# Fitting a nanobody to a BrnT toxin

A tryptophan, bearing the largest ring system of any amino acid, sits in a helix of our target, a bacterial BrnT family toxin.

Target: MMPITRLLWDPWNVGHIARHEVTMREVQEVCSGTFISRHSYAGRILLVGSTSDNRILAVVVEPEGDGAYYVVTARPASRRERRRYQEHIG

Starting nanobody: EVQLVESGGGLVQPGGSLRLSCAASGYTFSDYANGWYRQAPGKGREFVAAINTDGSTYYADSVKGRFTISRDNSKNTVYLQMNSLRAEDTAVYYCAAKRAGSPRISYWGQGTQVTVSS

In silico complex, binder last:
């Protein structure tokens, strides 16, 4: 279980995800909803989940303690990531 | 000891250009993203531009189209090309280094003064 209580934003990560046509709001929607997760390298975590407009995103975060997570990157989910997510939600 | 040393500041007329340099030492340059911040008298330090380790760049809206950040890994140096300068760009400009994916600036330079005045 992965309690995300807040996302940490700065101009660096906001600008970075905008290159993938992903907004802060969309990442917040994924993190507040149902998502699957797996460990990535360097203490990071990959999340896959859906926005309110049914856009499926892959979001990489780094834990910062007390339920805070720094958004490392976010992008549209790959076909494999989308399939795994859809299987999870049934 | 880590050092970030800025140079290239000065006095320039509105519409002019300057190129700032930031020479980095004491850490593995390619592991860090770099950026520029600025601080005008009586104001807080504000973000200007960043370049990530993958070469992607980001700019404050107030400088988009006028400023260009770049880096040269062979010289451990970060640059800020500032074109079409305005009086509002007058500030001390600080180089910053940040580990990729970290929420925190790791290192700051001491700053270089840029003054845009007639």
């Amino acid at each position: 279980m992965m309690p995300i209580t807040r996302l940490l934003w700065d101009p660096w990560n906001v600008g970075h995800i905008a290159r993938h046509e992903v907004t802060m709001r969309e990442v917040q929607e994924v993190c507040s909803g149902t998502f699957i997760s797996r460990h990535s390298y360097a203490g990071r975590i990959l999340l896959v989940g859906s926005t309110s407009d049914n856009r499926i995103l892959a979001v990489v975060v780094e834990p910062e303690g007390d339920g805070a997570y720094y958004v490392v990157t976010a992008r549209p989910a790959s076909r494999r990531e989308r399939r795994r997510y859809q299987e999870h939600i049934g | 000891e880590v050092q970030l040393v800025e140079s290239g500041g000065g006095l320039v007329q509105p519409g002019g250009s300057l190129r700032l340099s930031c020479a980095a030492s004491g850490y593995t340059f390619s592991d860090y993203a770099n950026g520029w911040y600025r601080q005008a008298p009586g104001k807080g330090r504000e973000f200007v531009a960043a370049i990530n380790t993958d070469g992607s760049t980001y700019y404050a809206d107030s400088v988009k189209g006028r400023f260009t950040i770049s880096r040269d890994n062979s010289k451990n140096t970060v640059y800020l090309q500032m074109n079409s300068l305005r009086a509002e760009d007058t500030a001390v400009y600080y180089c910053a280094a940040k580990r990729a994916g970290s929420p925190r600036i790791s290192y700051w330079g001491q700053g270089t003064q840029v003054t845009v005045s007639s």

A script made paired replacements in the incumbent, the best design so far. Every structure and every gain or loss in binding was computed, and none was checked by experiment. Numbering is sequential rather than by an antibody scheme, and residues are the nanobody's unless assigned to the target.

## Step 1: A50→W and P103→N

The starting design had no reliable pose, so A50 in CDR2 and P103 in CDR3 had no assignable contacts. The predicted effect of A50→W and P103→N was negative. No convincing pose emerged to explain why.

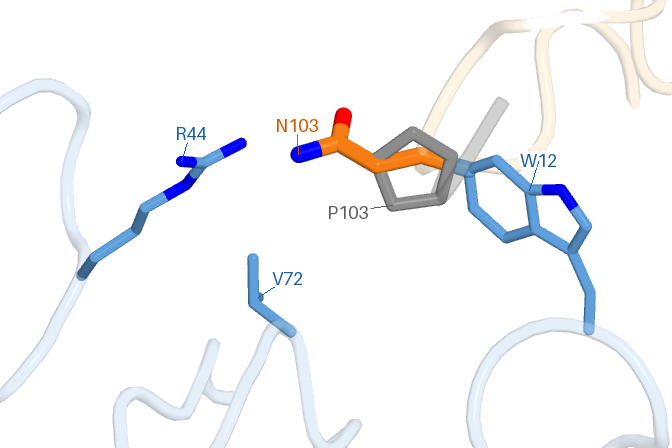
P103→N near target W12, R44 and V72, with the old binder overlaid on the new pose (old side chain gray, new orange, target blue). Throughout, dashed lines are the polar contacts of just the one model drawn; only those that persist from model to model count as bonds in the text.

## Step 2: A50→S and K98→Y

From the same start, A50→S added a hydroxyl and K98→Y traded a CDR3 charge for a ring. This variant was expected to be a weaker binder. Its placement also remained uncertain.

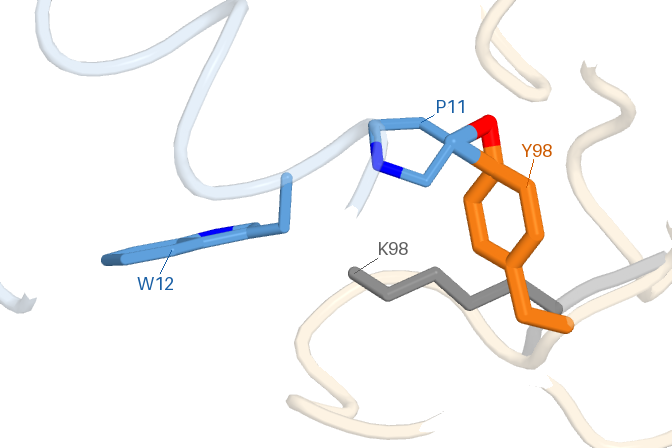
K98→Y near target P11 and W12, with the old binder overlaid on the new pose.

## Step 3: N34→M and N52→Y

N34→M in CDR1 and N52→Y in CDR2 replaced two asparagines with no known partners. The predicted effect was strongly positive, making this the incumbent.

A defined pose appeared. Y52 hydrogen-bonded to the target backbone at W12 and H16 and lay against target G15 and H16, while M34 only grazed target W12. Glycine leaves a helix's backbone accessible, which probably suited a flat ring tipped with a hydroxyl, though neither replacement was tested alone.

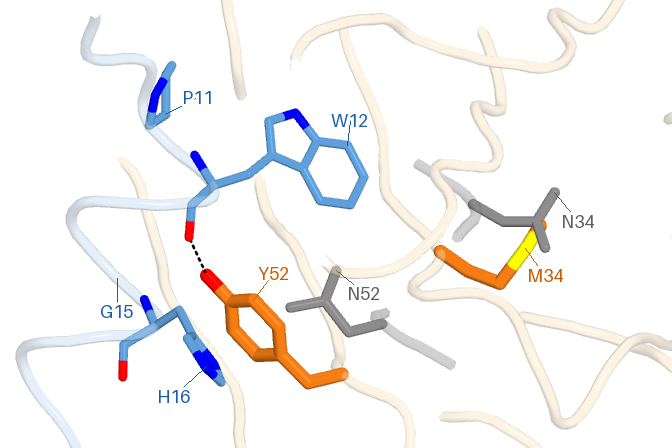
N52→Y and N34→M with target P11, W12, G15 and H16.

## Step 4: Y52→W and P103→E

Y52→W enlarged the ring on the target helix, and P103→E replaced a proline resting on target Y70. The result was expected to be a much weaker binder. The pose became unreliable, perhaps partly because tryptophan lacks tyrosine's hydroxyl.

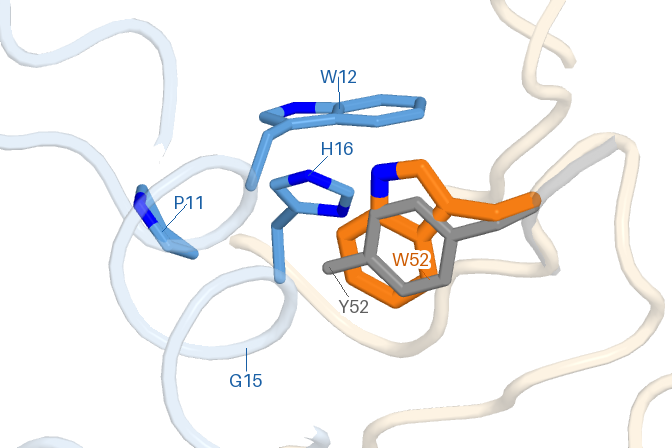
Y52→W overlaid on the earlier pose, with target W12, G15 and H16.

## Step 5: P103→R and R104→K

P103→R revisited the contact with target Y70, while R104→K changed a residue with no lasting partner. The predicted effect was positive, and both were kept.

R103 still leaned on target Y70, and K104 stayed free. The contacts did not explain the gain, although arginine's flat end may suit an aromatic neighbor.

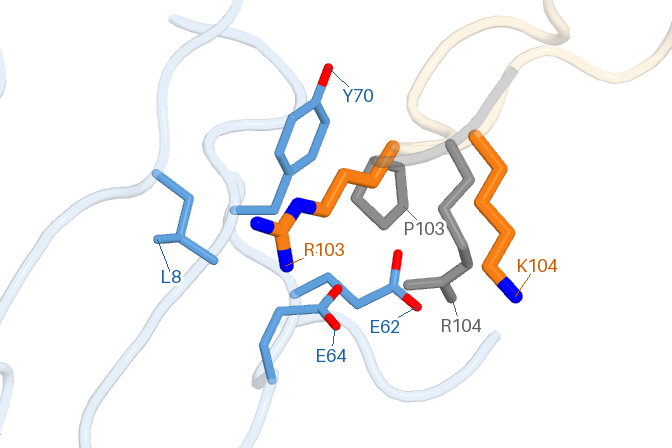
P103→R and R104→K with target L8, E62, E64 and Y70.

## Step 6: S56→K and I105→L

S56→K replaced a CDR2 serine hydrogen-bonded to target R19, and I105→L reshaped a CDR3 contact with target W12. Together they had a strongly negative predicted effect. No dependable pose remained. Lysine may have repelled the arginine, or leucine may have fitted the tryptophan poorly.

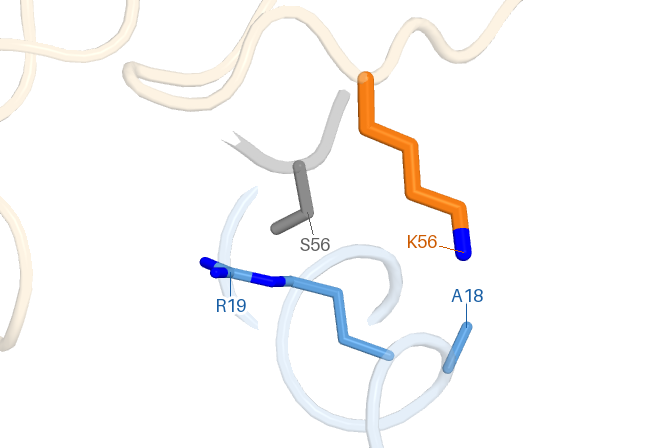
S56→K beside target A18 and R19.

## Step 7: K98→I and A100→P

K98 formed a salt bridge with target D10, touched target W12 and hydrogen-bonded to target Y70, whereas A100 had no regular partner. With K98→I and A100→P, the nanobody was expected to be a far weaker binder. It lost its defined placement, plausibly because isoleucine could make neither polar interaction.

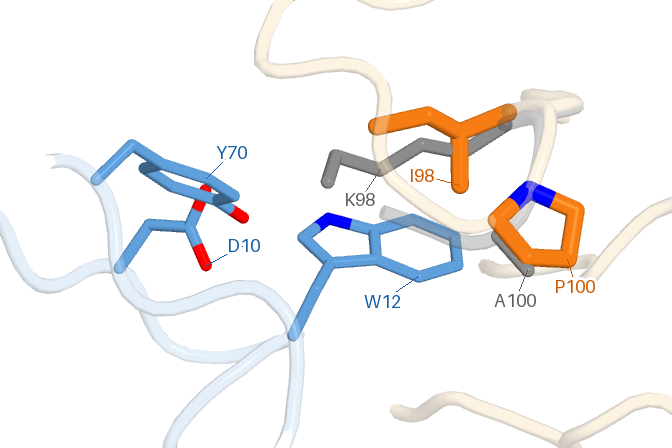
K98→I and A100→P overlaid on the earlier pose, with target D10, W12 and Y70.

## Step 8: A50→E and R103→K

A50→E altered an alanine against target W12, and R103→K the arginine on target Y70. The predicted effect was sharply negative. The pose was unresolved, but burying a charge beside tryptophan would probably be costly.

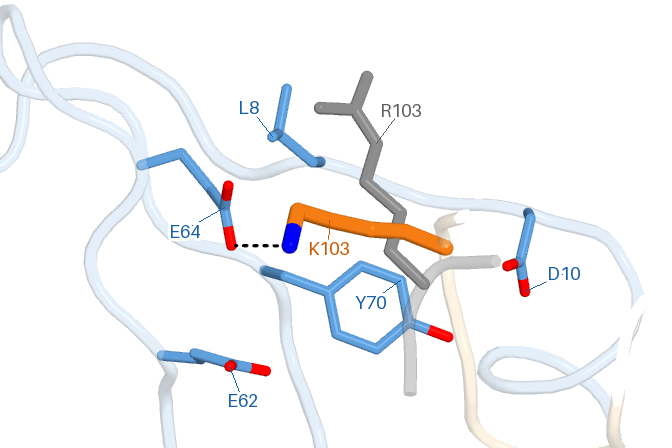
R103→K with target L8, D10, E62, E64 and Y70.

## Step 9: R103→H and I105→P

R103→H and I105→P changed the CDR3 residues touching target Y70 and W12, respectively. A much weaker binder was expected. The variant could not be placed reliably, and proline may have distorted the loop.

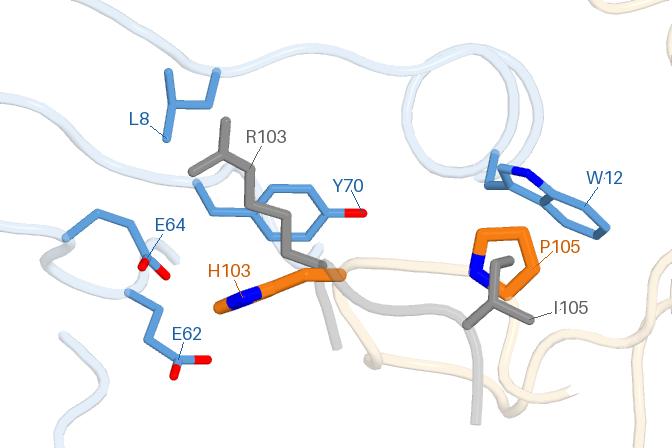
R103→H and I105→P with target L8, W12 and Y70.

## Step 10: S56→E and Y58→M

S56→E put an acid in place of the serine bonded to target R19, while Y58→M removed a CDR2 ring covering target P11, V14 and G15. The predicted effect was heavily negative. No trustworthy pose survived, suggesting that any charge attraction could not offset crowding or the missing ring.

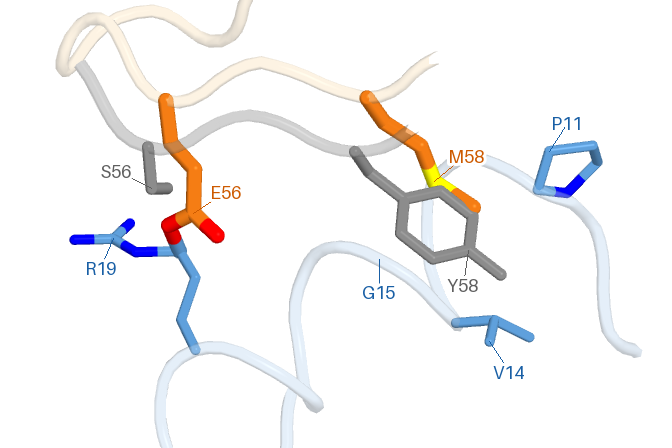
Y58→M and S56→E with target P11, V14, G15 and R19.

## Step 11: A33→Y and A96→M

A33→Y enlarged a CDR1 alanine against target W12, and A96→M a CDR3 alanine that just brushed it. This design was expected to be a far weaker binder.

Both new side chains met target W12, as did framework F47, but I105 lost hold of it. The added bulk probably rearranged an already snug pocket.

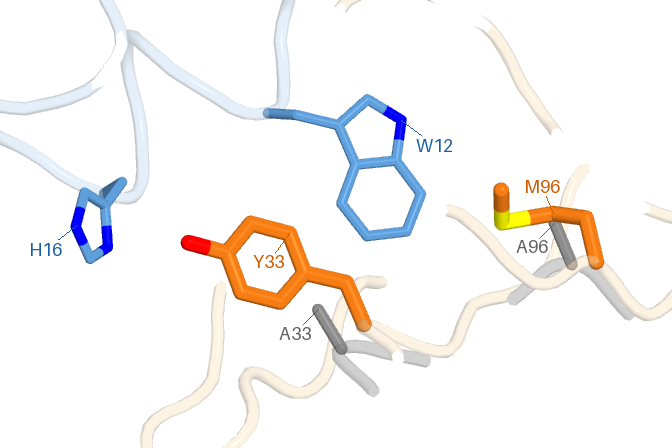
A33→Y and A96→M with target W12 and H16.

## Step 12: A33→R and Y52→W

A33→R changed the same alanine beside target W12, and Y52→W the tyrosine bonded to the target backbone. The predicted effect was strongly negative. No clear pose remained, and both crowding and the lost hydroxyl were plausible causes.

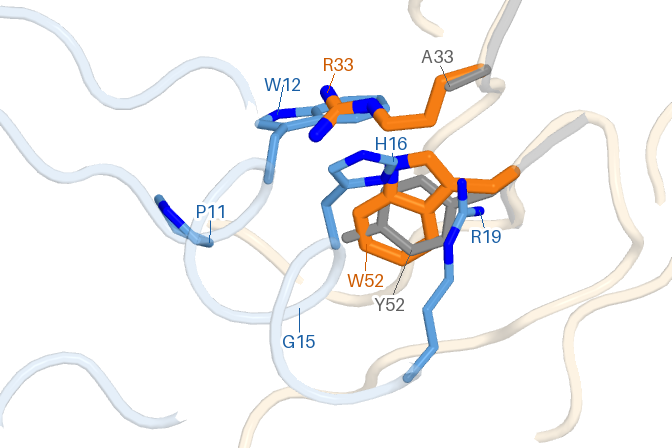
Y52→W and A33→R overlaid on the earlier pose, with target W12, G15 and H16.

## Step 13: Y52→R and A100→N

Y52→R replaced the ring on target G15 and H16, and A100→N an unengaged alanine. The pair was expected to make a much weaker binder.

R52 still touched target H16, but lacked the backbone hydrogen bonds and sat near target R19, probably repelling it. N100 hardly reached target R44.

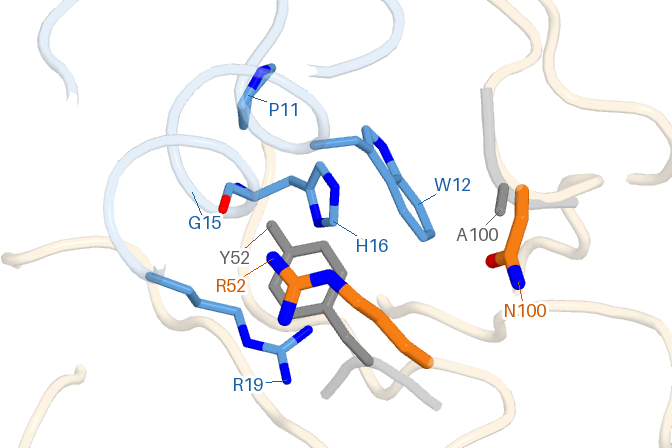
Y52→R and A100→N with target W12, G15, H16 and R19.

## Step 14: S56→G and A100→P

S56→G removed the side chain bonded to target R19, and A100→P changed the free CDR3 alanine. The predicted effect was positive, and both entered the incumbent.

G56 only skimmed target R19, which now also lay against Y52, and R103 gained contact with target L8. P100 had no steady partner. Glycine may have made room while proline stiffened its loop. Proline's acceptance here also pointed toward K98→I as the trouble in step 7.

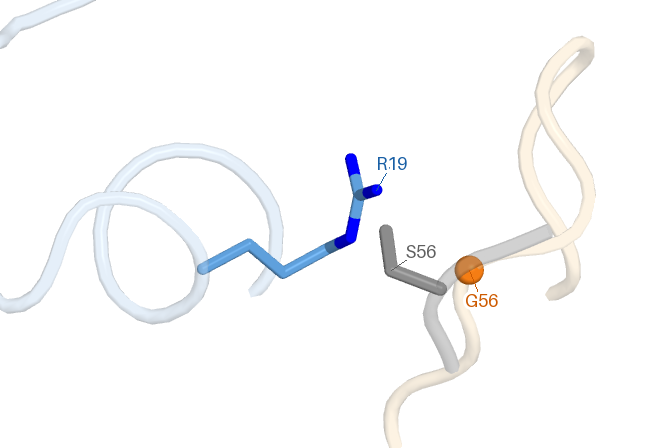
S56→G beside target R19.

## Step 15: A33→S and Y52→D

A33→S added a hydroxyl beside target W12, and Y52→D replaced the ring spanning target G15, H16 and R19. A weaker binder was expected.

S33 kept its contact, and D52 hydrogen-bonded to target H16 and formed a salt bridge with target R19. However, Y58 shifted from target P11 to target R19, and K98 and S102 lost their hydrogen bonds to target Y70. A local charge match apparently came at a cost elsewhere.

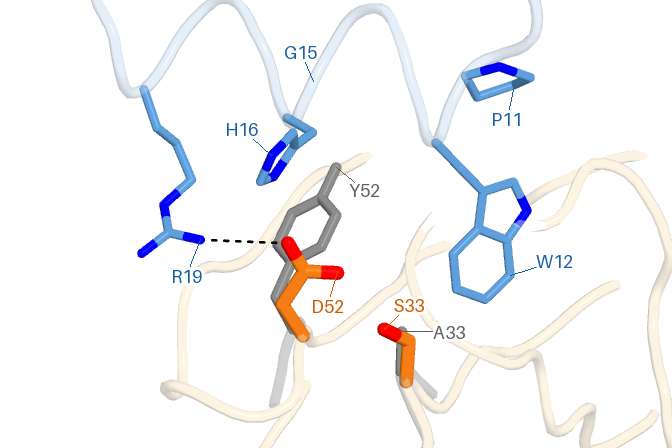
Y52→D and A33→S with target W12, H16 and R19.

## Step 16: Y52→V and Y58→H

Y52→V and Y58→H replaced both tyrosines flanking target G15. Their predicted effect was markedly negative.

H58 retained target P11 and G15 and added a hydrogen bond to the proline's backbone, but V52 merely grazed target R19. Valine was probably too short to stand in for tyrosine.

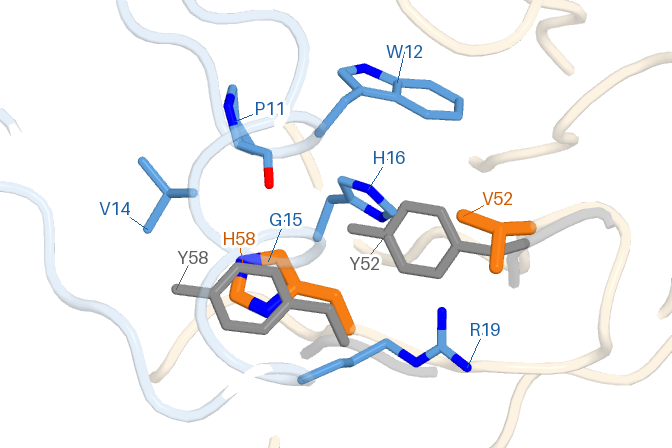
Y52→V and Y58→H with target P11, G15, H16 and R19.

## Step 17: Y58→R and R103→K

Y58→R changed the ring on target P11 and G15, and R103→K the arginine on target L8 and Y70. The variant was expected to be a much weaker binder.

R58 covered target P11, V14 and G15 and hydrogen-bonded to the proline's backbone. K103 kept target Y70 but exchanged target L8 for a salt bridge with target E64. These reasonable-looking contacts did not explain so large a drop.

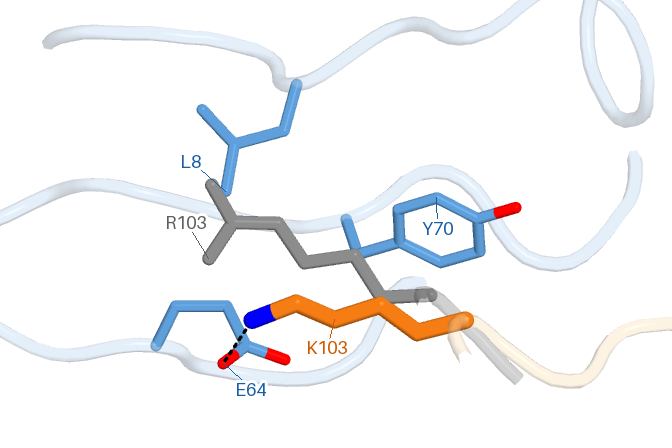
R103→K with target L8, E64 and Y70.

## Step 18: A33→I and M34→W

A33→I and M34→W enlarged residues that respectively touched and grazed target W12. The predicted effect was negative.

Those contacts persisted, but K98 and S102 lost their hydrogen bonds to target Y70. Bulk in CDR1 may have nudged CDR3 out of position.

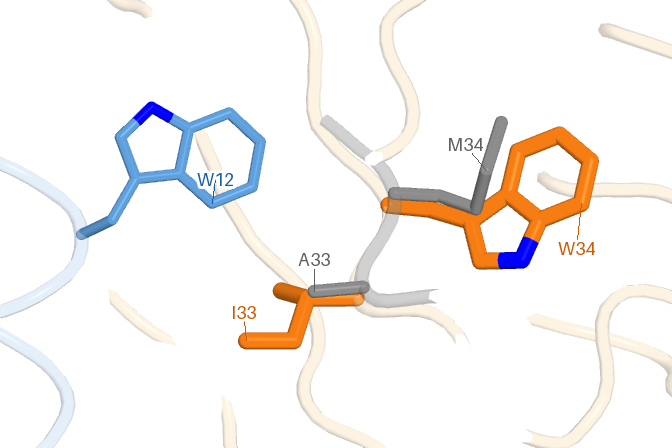
A33→I and M34→W beside target W12.

## What this target wants

The best design came from step 14 and carried N34→M, N52→Y, S56→G, A100→P, P103→R and R104→K. It was expected to be a far stronger binder than the start, with moderate confidence in its modelled interface.

Final nanobody: EVQLVESGGGLVQPGGSLRLSCAASGYTFSDYAMGWYRQAPGKGREFVAAIYTDGGTYYADSVKGRFTISRDNSKNTVYLQMNSLRAEDTAVYYCAAKRPGSRKISYWGQGTQVTVSS

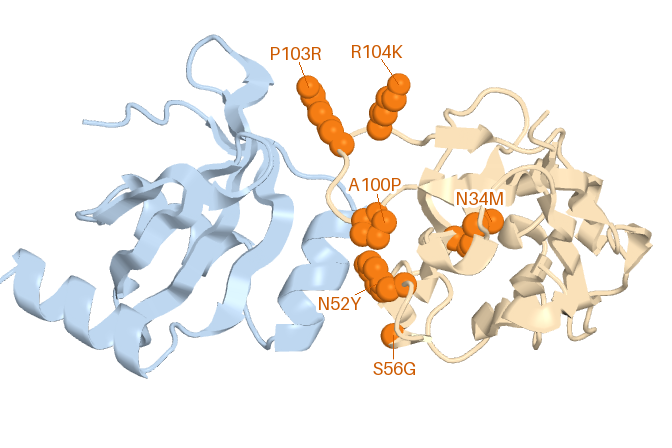
The final complex, with the target pale blue, the binder pale orange and side chains that differ from the start as orange spheres.

The predictions favored a close-fitting pocket around target W12, built from small A33 and A50, branched I105, the long chain of K98 and a hydrogen bond from framework Y37. Along the target helix they favored aromatic rings: Y52 with its backbone hydrogen bonds, Y58 over target P11 and G15, and F47 on target P11. Acidic D54 paired with target R19, with tiny G56 nearby.

On the target's strands, the preferred design hydrogen-bonded to target Y70 through K98 and a backbone contact at S102, and to target R44 through one at G101. Arginine at 103 covered target L8 and Y70.

Because replacements came in pairs, individual lessons remained inferences. Still, the predictions argued against bulk or new charge at binder positions 33 and 50, long charged side chains at 56, and giving up Y52, Y58, K98 or I105, even when a new salt bridge came in return.